Biochemist: Our target is a DUF7079 family protein from Pseudomonadota, or possibly one domain of it, and we start with a 74-residue minibinder.

Target: MLPPGEDLKDRQPVWDYLQYFWMDTDPEILFPRIVNICANSKYSLDEIEQIFWNELEPAVGFNLWGIAGEWAGFEIDWLSERILKKNRFGRPLPLRQLRPHASHWWGRLKSAVSARRDSEHAGSVA

Starting binder: MSALDQFQQRLNVLINQHETGSVENSAIVKSLYKLRKDFAAYYKKNKKKLSKADQKQVKSLDKQMKKLLLKVRA

Folding the sequences together gives this model.
């Protein structure tokens, strides 16, 4: 997988929707759209896991810590600049036990993206 | 017309664009983020001068902008 700064065109749509797992709103509202963006992306499940844990979480994890965090999403240019400064690209995944909220949604996302991609293969057999 | 009423009019244009499908959702999102930025700057500068009724309108506008943003992105 390319470094995030060398992959903006393909990375930014994924960043723009993954951020909602760290917003002060219920991720269920956008969950179907987030799954479609991820499933239609070029990234494998392992690559999406790296983007989730090592690119989004470092950039926007702070939002869940405050009393009145952002809940409608950060603007993509601001978000991209923050990810480029904060990412842990190429580093090991963090300890998930210390991040129970994000771990719950990662489990949900991984299962849904996998099911969506499996369904596409089943329907496209010629 | 008050500044808050002007923000409401700008938001009503974006709501109508979404409801009629007359503008691409990506363009509505960009306009909505500009509106949110302008509104936040206004509030920061003026918050101590706002009446109780103005504060209620501020909360209403903030909620409407965020709801539209989530709708447009769904």
């Amino acid at each position: 997988m390319l470094p995030p700064g060398e992959d903006l065109k393909d990375r930014q749509p994924v960043w723009d929707y993954l951020q909602y797992f760290w917003m002060d709103t219920d991720p269920e509202i956008l969950f179907p759209r987030i799954v479609n963006i991820c499933a239609n992306s070029k990234y494998s499940l392992d690559e999406i896991e790296q983007i989730f844990w090592n690119e989004l979480e470092p950039a926007v994890g702070f939002n869940l810590w405050g009393i009145a965090g952002e809940w409608a999403g950060f603007e993509i240019d601001w978000l991209s600049e923050r990810i480029l400064k904060k990412n842990r690209f190429g580093r090991p995944l963090p300890l998930r036990q210390l991040r129970p909220h994000a771990s719950h949604w990662w489990g949900r996302l991984k299962s849904a993206v996998s099911a969506r991609r499996d369904s596409e293969h089943a329907g496209s057999v010629a | 017309m008050s500044a808050l009423d002007q923000f409401q009019q700008r938001l009503n244009v974006l709501i109508n664009q979404h409801e009629t499908g007359s503008v691409e959702n990506s363009a509505i999102v960009k306009s909505l983020y500009k509106l949110r930025k302008d509104f936040a700057a206004y509030y920061k500068k003026n918050k101590k001068k706002l009446s109780k009724a103005d504060q209620k309108q501020v909360k209403s506008l903030d909620k409407q902008m965020k709801k539209l943003l989530l709708k447009v992105r769904a």

Where does the binder sit?

Structural biologist: Its second and third helices meet two stretches of the target, roughly Asp16 to Leu30 and Glu70 to Glu75, which mix acidic and hydrophobic residues. Every structure and binding outcome here is computed; none is measured.

Biochemist: Take binder Leu69 to Phe and Arg73 to Val. The leucine rests on target Ala72, while the arginine forms a salt bridge with target Asp16 and contacts Tyr17 and Tyr20. Positive, negative or null for affinity?

Structural biologist: Strongly negative, by prediction. No reliable pose emerges. Valine lacks arginine's charge and reach, a plausible cause, though the phenylalanine may contribute.

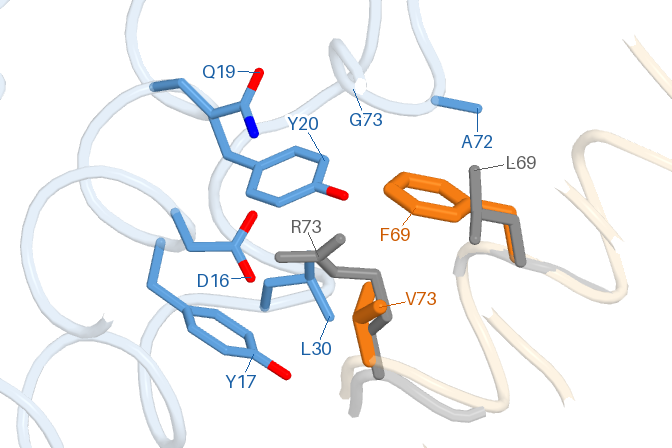
Arg73 to Val and Leu69 to Phe are overlaid on the earlier pose near target Asp16, Tyr20 and Ala72, with old side chains gray, new ones orange and target residues blue. Only one of the repeated predictions is pictured each time, with dashes for its possible hydrogen bonds; a bond that most other predictions lack is treated as absent in the text.

Biochemist: What about Lys66 to Ile and Leu69 to Tyr? Both original residues touch target Ala72, and the lysine also meets Trp71. A help, a hindrance or neither?

Structural biologist: A major predicted hindrance. The binder's placement becomes uncertain. Perhaps branched isoleucine and bulky tyrosine fit poorly against this stretch.

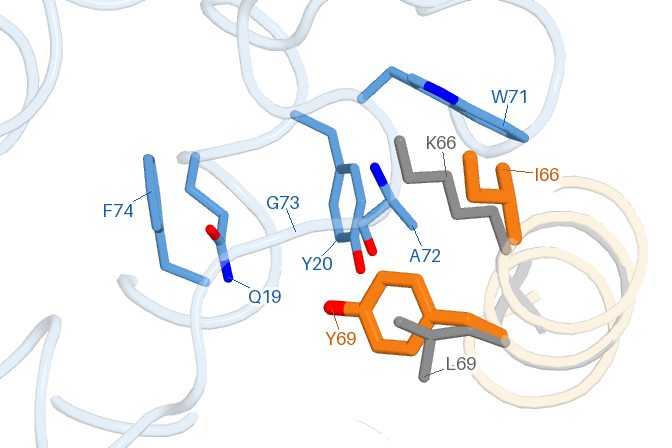
Leu69 to Tyr and Lys66 to Ile are overlaid on the earlier pose near target Trp71 and Ala72.

Biochemist: Consider Asn25 to Ser, Leu70 to Ile and Arg73 to Gln. The asparagine has no lasting contact, the leucine touches target Tyr20, Leu30, Trp71 and Ala72, and the arginine pairs with Asp16. Does this mutant retain, exceed or fall short of the starting binding?

Structural biologist: It is predicted to fall far short, with no dependable pose. Neutral glutamine cannot form the salt bridge, which may be the problem.

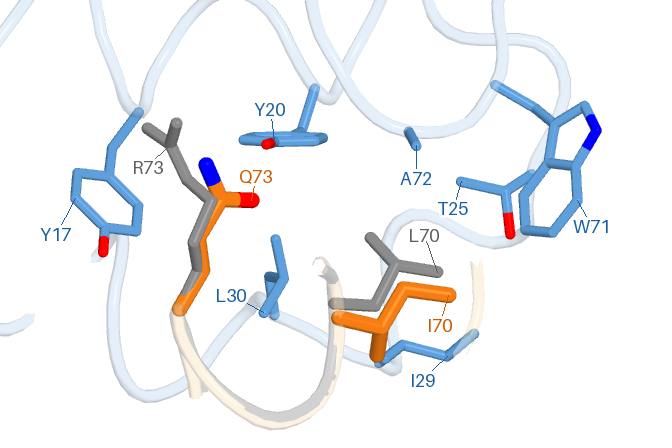
Arg73 to Gln and Leu70 to Ile are overlaid on the earlier pose near target Tyr20 and Leu30.

Biochemist: Rate Leu69 to Met, Arg73 to Trp and Ala74 to Phe. On the target, the leucine meets Ala72, the arginine engages Asp16, Tyr17 and Tyr20, and the alanine grazes Leu30 and Arg33.

Structural biologist: Very negative for computed affinity. The complex is poorly defined, possibly because large rings crowd the binder's tip while a charge pair disappears.

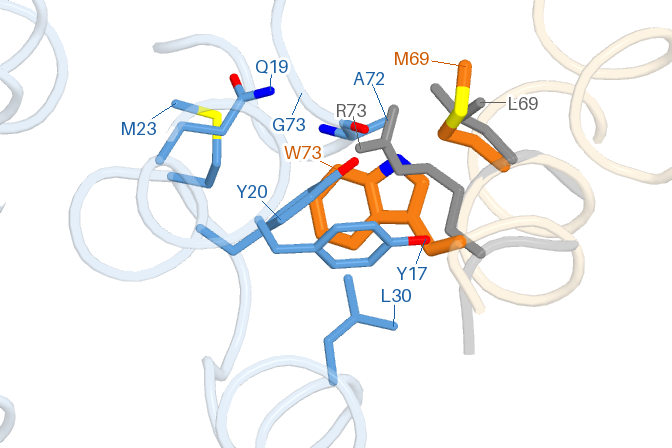
Arg73 to Trp and Leu69 to Met are overlaid on the earlier pose near target Tyr17, Tyr20 and Ala72.

Biochemist: Your verdict on Tyr33 to Asn, Arg36 to Tyr and Lys67 to Trp? Binder Tyr33 hydrogen-bonds to the target backbone at Gly73 and Phe74, the arginine pairs with target Glu70, and the lysine brushes Trp71.

Structural biologist: A large hindrance in the modelling. No trustworthy pose remains. Asparagine may be too short to replace the tyrosine, but no mutation is isolated.

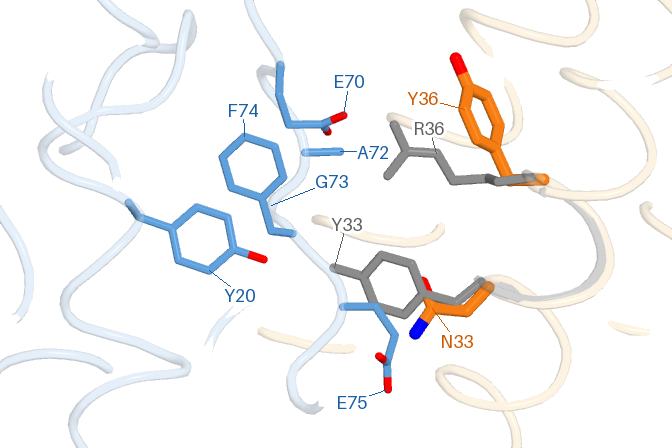
Tyr33 to Asn and Arg36 to Tyr are overlaid on the earlier pose near target Glu70, Gly73 and Phe74.

Biochemist: Does binding hold with Lys66 to Ile, Lys67 to Arg and Arg73 to Lys? Both original lysines lie by target Trp71, and binder Arg73 bonds to target Asp16 and Tyr20.

Structural biologist: Predicted binding falls far short, and the docking is uncertain. Lysine keeps the charge at 73, so arginine's flat, hydrogen-bonding head may matter, or the isoleucine may be responsible.

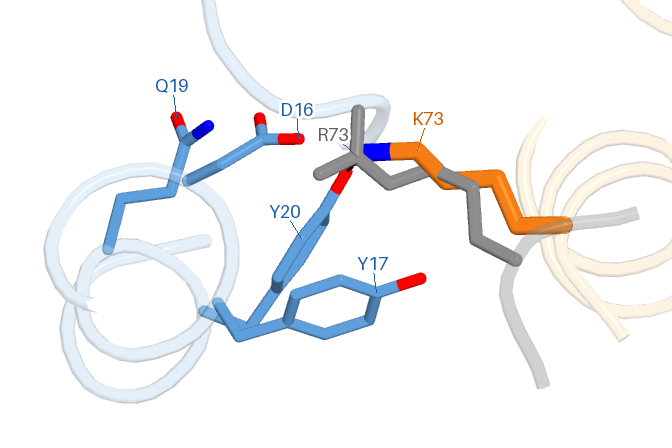
Arg73 to Lys appears beside target Asp16, Tyr17 and Tyr20.

Biochemist: How do you rate Tyr33 to Arg, Leu70 to Asp and Arg73 to Tyr? Their original target partners include Phe74, Leu30 and Asp16, respectively.

Structural biologist: Sharply negative, the prediction says, with no convincing pose. Burying aspartate among hydrophobic residues is probably costly, as is losing the salt bridge.

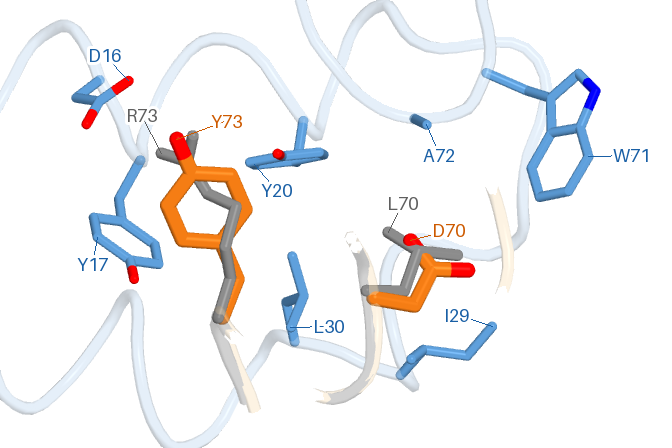
Arg73 to Tyr and Leu70 to Asp are overlaid on the earlier pose near target Asp16, Tyr20 and Leu30.

Biochemist: Do Lys67 to Ala, Leu70 to Phe and Ala74 to Leu help or hinder? Binder Leu70 nestles against target Tyr20 and Leu30, while the other two only skim the surface.

Structural biologist: They are expected to hinder binding greatly. The binder finds no clear placement, perhaps because the larger side chains crowd target Leu30.

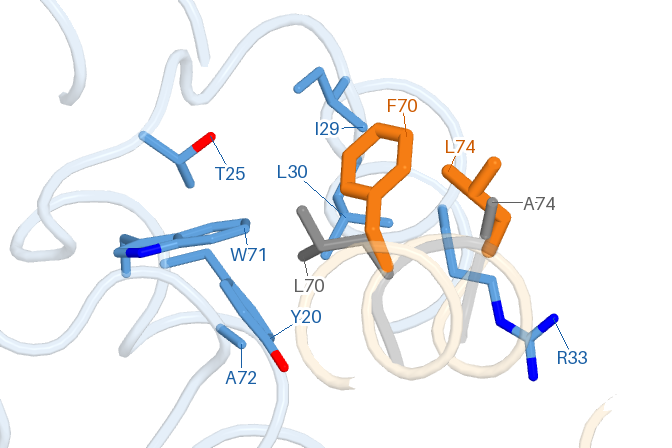
Leu70 to Phe and Ala74 to Leu are overlaid on the earlier pose near target Tyr20, Leu30 and Arg33.

Biochemist: How does Asn25 to Ser with Arg36 to Gln compare with the start? The asparagine has no regular partner; the arginine bonds to target Glu70 and the Gly73 backbone.

Structural biologist: It exceeds it in predicted binding and becomes the best design so far. The serine has no partner either, and the glutamine only grazes target Gly69, Trp71 and Ala72. The pose shifts: binder Lys66 gains target Met23 and a salt bridge with Asp24, while binder Tyr33 and Arg73 each lose a backbone hydrogen bond. Releasing target Glu70 may let the binder settle more favorably.

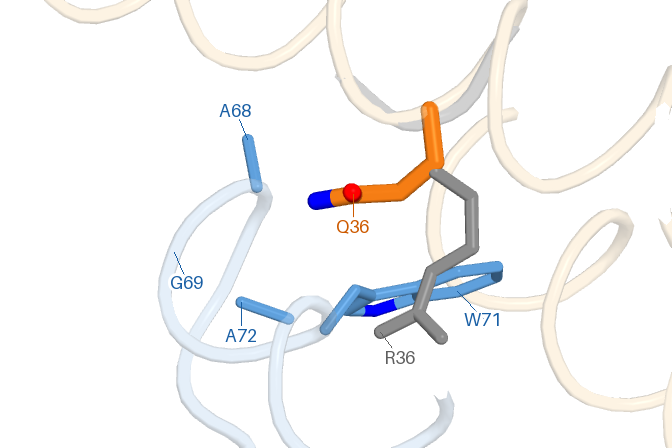
Arg36 to Gln appears near target Gly69, Trp71 and Ala72, with the old binder overlaid on the new pose.

Biochemist: From that design, rate Gln36 to Trp, Val58 to Trp and Leu70 to Tyr. The glutamine touches lightly, the valine has no stable contact, and the leucine now meets target Tyr20, Met23, Pro27, Ile29 and Leu30.

Structural biologist: Heavily negative for modelled affinity, without a credible pose. That hydrophobic patch may lack room for a ring, though either tryptophan could also interfere.

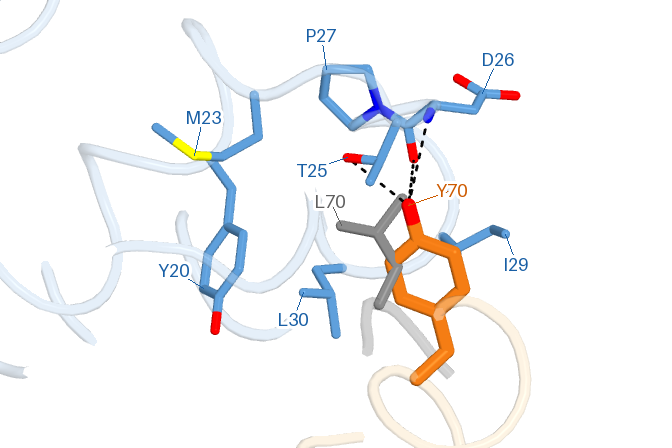
Leu70 to Tyr appears among target Tyr20, Met23, Ile29 and Leu30.

Biochemist: Your verdict on Phe39 to Leu and Arg73 to Phe? Binder Phe39 has no consistent contact; the arginine still holds target Asp16, Tyr17 and Tyr20.

Structural biologist: A severe predicted hindrance. The pose is unresolved, plausibly because phenylalanine supplies neither arginine's charge nor its side-chain hydrogen bonds.

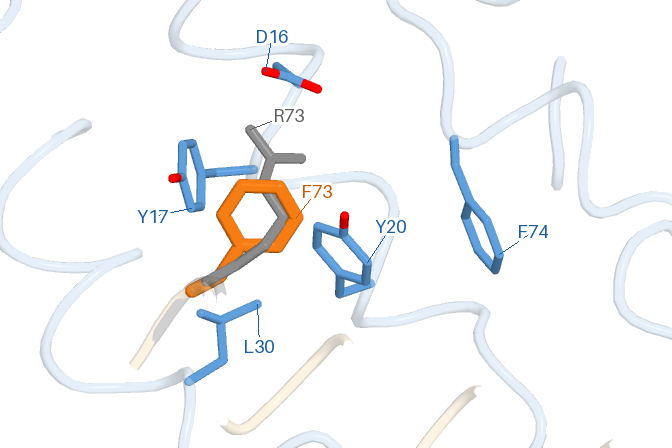
Arg73 to Phe is overlaid on the earlier pose near target Asp16, Tyr17 and Tyr20.

Biochemist: Take Ser26 to Glu, Gln36 to Leu and Leu70 to Ile. The serine lacks a steady partner, the glutamine skims target Trp71, and the leucine occupies the patch around Met23. Is binding retained?

Structural biologist: Exceeded, by prediction, so all three carry forward. Neither binder Glu26 nor Leu36 keeps a target contact, while Ile70 trades target Tyr20 and Leu30 for Thr25. Isoleucine may suit the shifted pose, but cannot take sole credit.

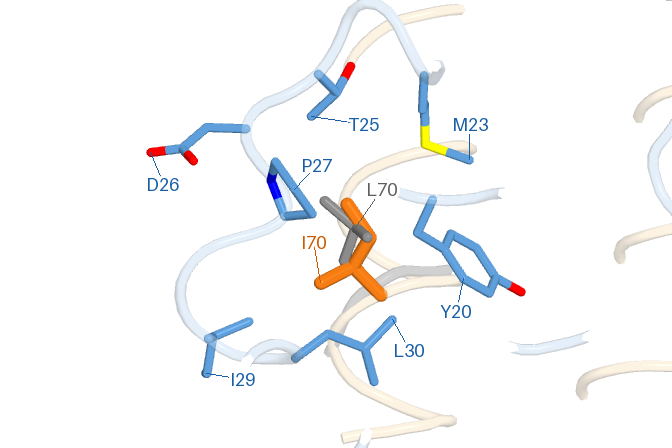
Leu70 to Ile appears among target Met23, Thr25, Pro27 and Ile29.

Biochemist: Rate Gln6 to Lys, Asp54 to Glu and Lys67 to Glu. Of these, only Lys67 reaches the target, brushing its Thr25.

Structural biologist: Null, most likely, for predicted affinity, so none is kept. Binder Glu67 brushes the same threonine, and all three probably lie too far out to matter much.

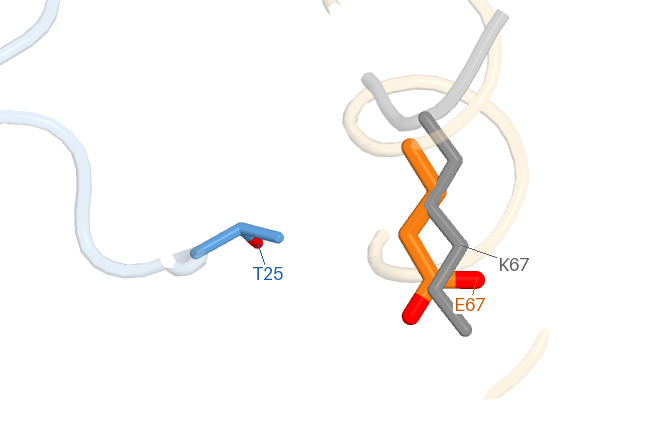
Lys67 to Glu appears beside target Thr25.

Biochemist: Are Lys44 to Arg, Lys59 to Ile and Ala74 to Met a help or a hindrance? The first grazes target Gly69, the second has no persistent contact, and the alanine rests on target Ile29.

Structural biologist: A big hindrance, as computed. The contacts are essentially unchanged and do not explain it.

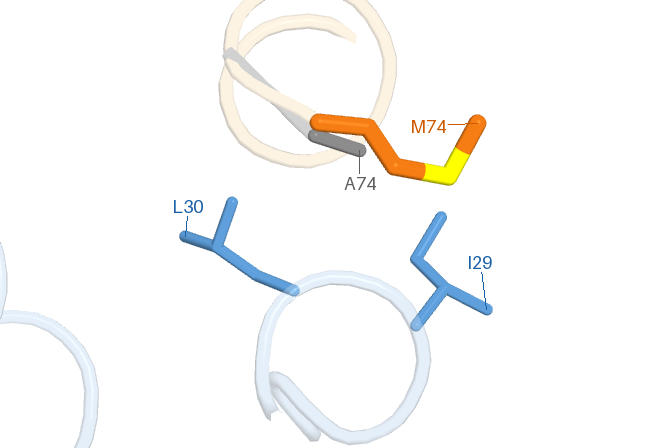
Ala74 to Met appears beside target Ile29 and Leu30.

Biochemist: Does a mutant with Phe39 to Arg, Lys66 to Gln and Ala74 to Ser match the best design so far? On the target, the phenylalanine skims Gly69, the lysine meets Met23, Asp24, Thr25 and Trp71, and the alanine touches Ile29.

Structural biologist: Its expected binding falls far short. The glutamine hydrogen-bonds to target Thr25, but the Asp24 salt bridge goes, the pose moves, and binder Ile70 leaves target Met23. Those losses may outweigh the new contacts.

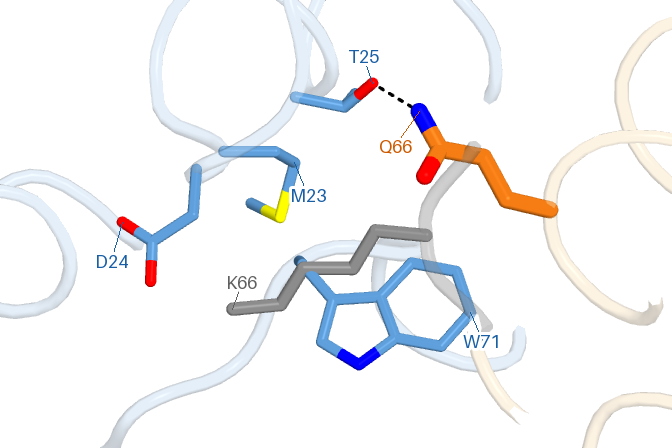
Lys66 to Gln appears near target Met23, Asp24, Thr25 and Trp71.

Biochemist: Rate Tyr33 to His, Arg73 to Tyr and Ala74 to Gln. Binder Tyr33 lies on target Phe74 and Glu75, the arginine pairs with Asp16, and the alanine meets Ile29.

Structural biologist: Strongly negative in the prediction, with no reliable placement. Losing the arginine is again the likeliest cause.

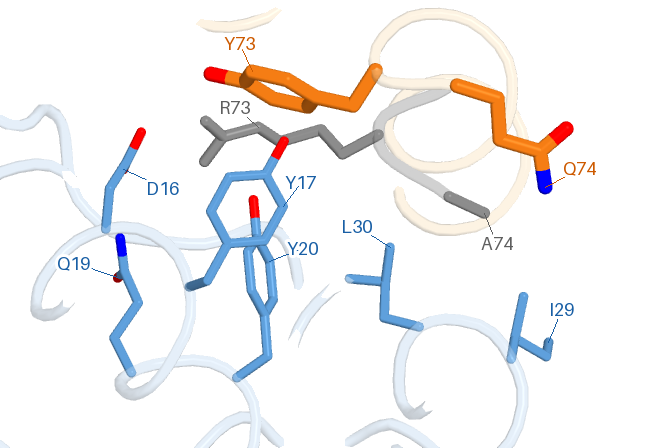
Arg73 to Tyr and Ala74 to Gln appear near target Asp16, Tyr20 and Ile29.

Biochemist: Your verdict on Tyr33 to Arg and Lys67 to Ala? The tyrosine covers target Phe74 and Glu75; the lysine just reaches Thr25.

Structural biologist: A large modelled hindrance. The new arginine keeps only target Glu75, and the binder shifts, pulling its Lys66 from target Met23 and Asp24. The tyrosine ring may help position the whole interface.

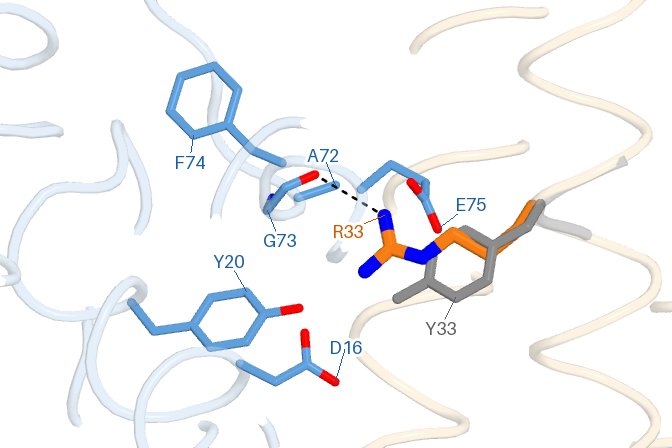
Tyr33 to Arg appears near target Phe74 and Glu75, with the old binder overlaid on the new pose.

Biochemist: Consider Leu36 to Gln, Met65 to Arg and Lys67 to Glu. The first two lack lasting contacts, and the lysine grazes target Thr25. Does this retain, exceed or fall short of the best binding so far?

Structural biologist: It is predicted to exceed it, and all three are kept. Binder Gln36 and Arg65 hydrogen-bond to the target backbone at Trp71 and Ala72, respectively. The pose adjusts, bringing binder Phe39 and Asp62 against target Trp71. The new bonds probably matter more than binder Glu67, which still only grazes the threonine.

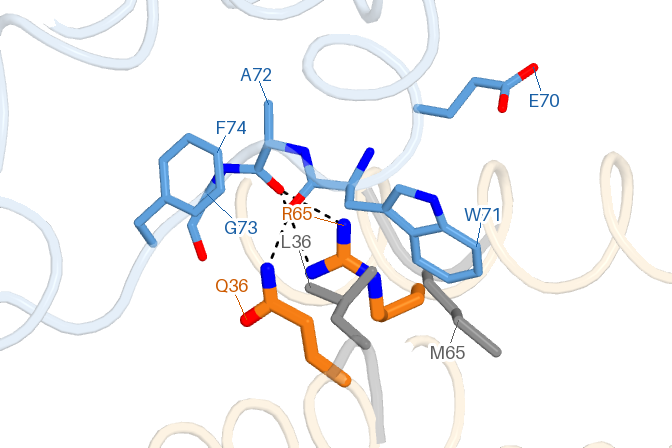
Leu36 to Gln and Met65 to Arg appear beside target Trp71 and Ala72.

Biochemist: Rate Gln36 to Glu, Asp62 to Glu and Lys66 to Asn. On the target, the glutamine bonds to the Trp71 backbone, the aspartate lies against Glu70 and Trp71, and the lysine pairs with Asp24.

Structural biologist: Negative for predicted affinity. Binder Glu36 touches target Ala72 without the hydrogen bond, binder Glu62 makes only glancing contacts, and the asparagine meets target Met23 and Thr25 without the salt bridge. A more negative binder face probably suits this acidic site poorly.

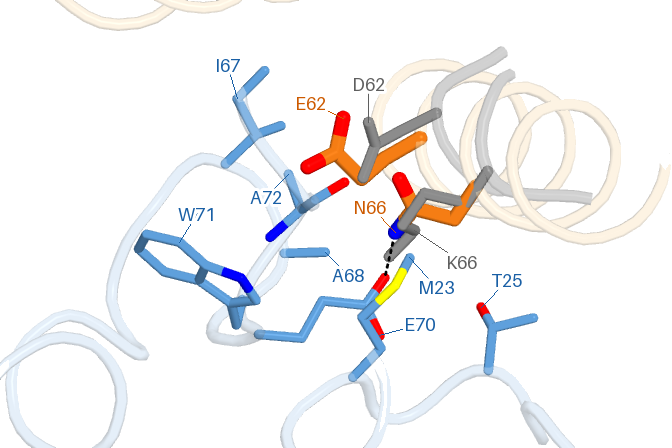
Lys66 to Asn and Asp62 to Glu appear near target Met23, Thr25, Glu70 and Trp71.

Biochemist: Which design is best overall?

Structural biologist: The one carrying Asn25 to Ser, Ser26 to Glu, Arg36 to Gln, Met65 to Arg, Lys67 to Glu and Leu70 to Ile. It is predicted to bind far better than the start, with a confidently modelled interface.

Final binder: MSALDQFQQRLNVLINQHETGSVESEAIVKSLYKLQKDFAAYYKKNKKKLSKADQKQVKSLDKQRKELLIKVRA

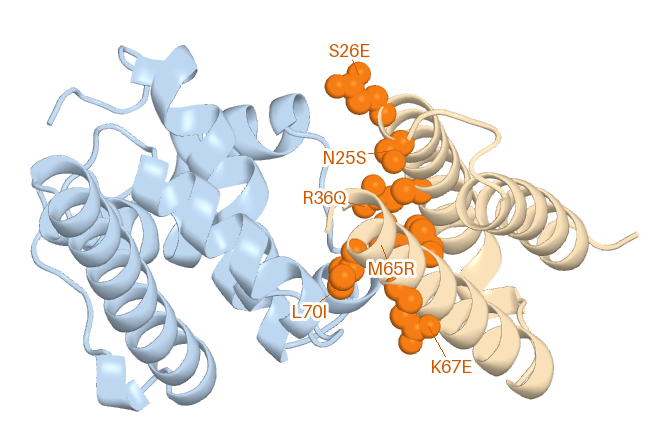
The final complex shows the target in pale blue and the binder in pale orange, with side chains that differ from the start as orange spheres.

Biochemist: So what does this target want from a binder?

Structural biologist: The predictions favor long, positive side chains facing its aspartates: binder Arg73 for target Asp16 and the nearby tyrosines, and binder Lys66 for target Asp24. They favor medium aliphatic residues between those, with binder Leu69 against target Tyr20 and Gly73, and binder Ile70 against target Met23, Thr25 and Leu30. Along the other stretch, binder Gln36 and Arg65 offer hydrogen bonds to the backbone, binder Phe39, Ala40, Tyr43 and Asp62 surround target Trp71, and binder Tyr33 lays a ring against target Phe74 and Glu75.

They disfavor replacing binder Arg73, Lys66 or Tyr33, putting aromatic rings at 69 or 70, enlarging Ala74, and adding negative charge within the interface. Because the mutations all come in combinations, each of these preferences remains an inference.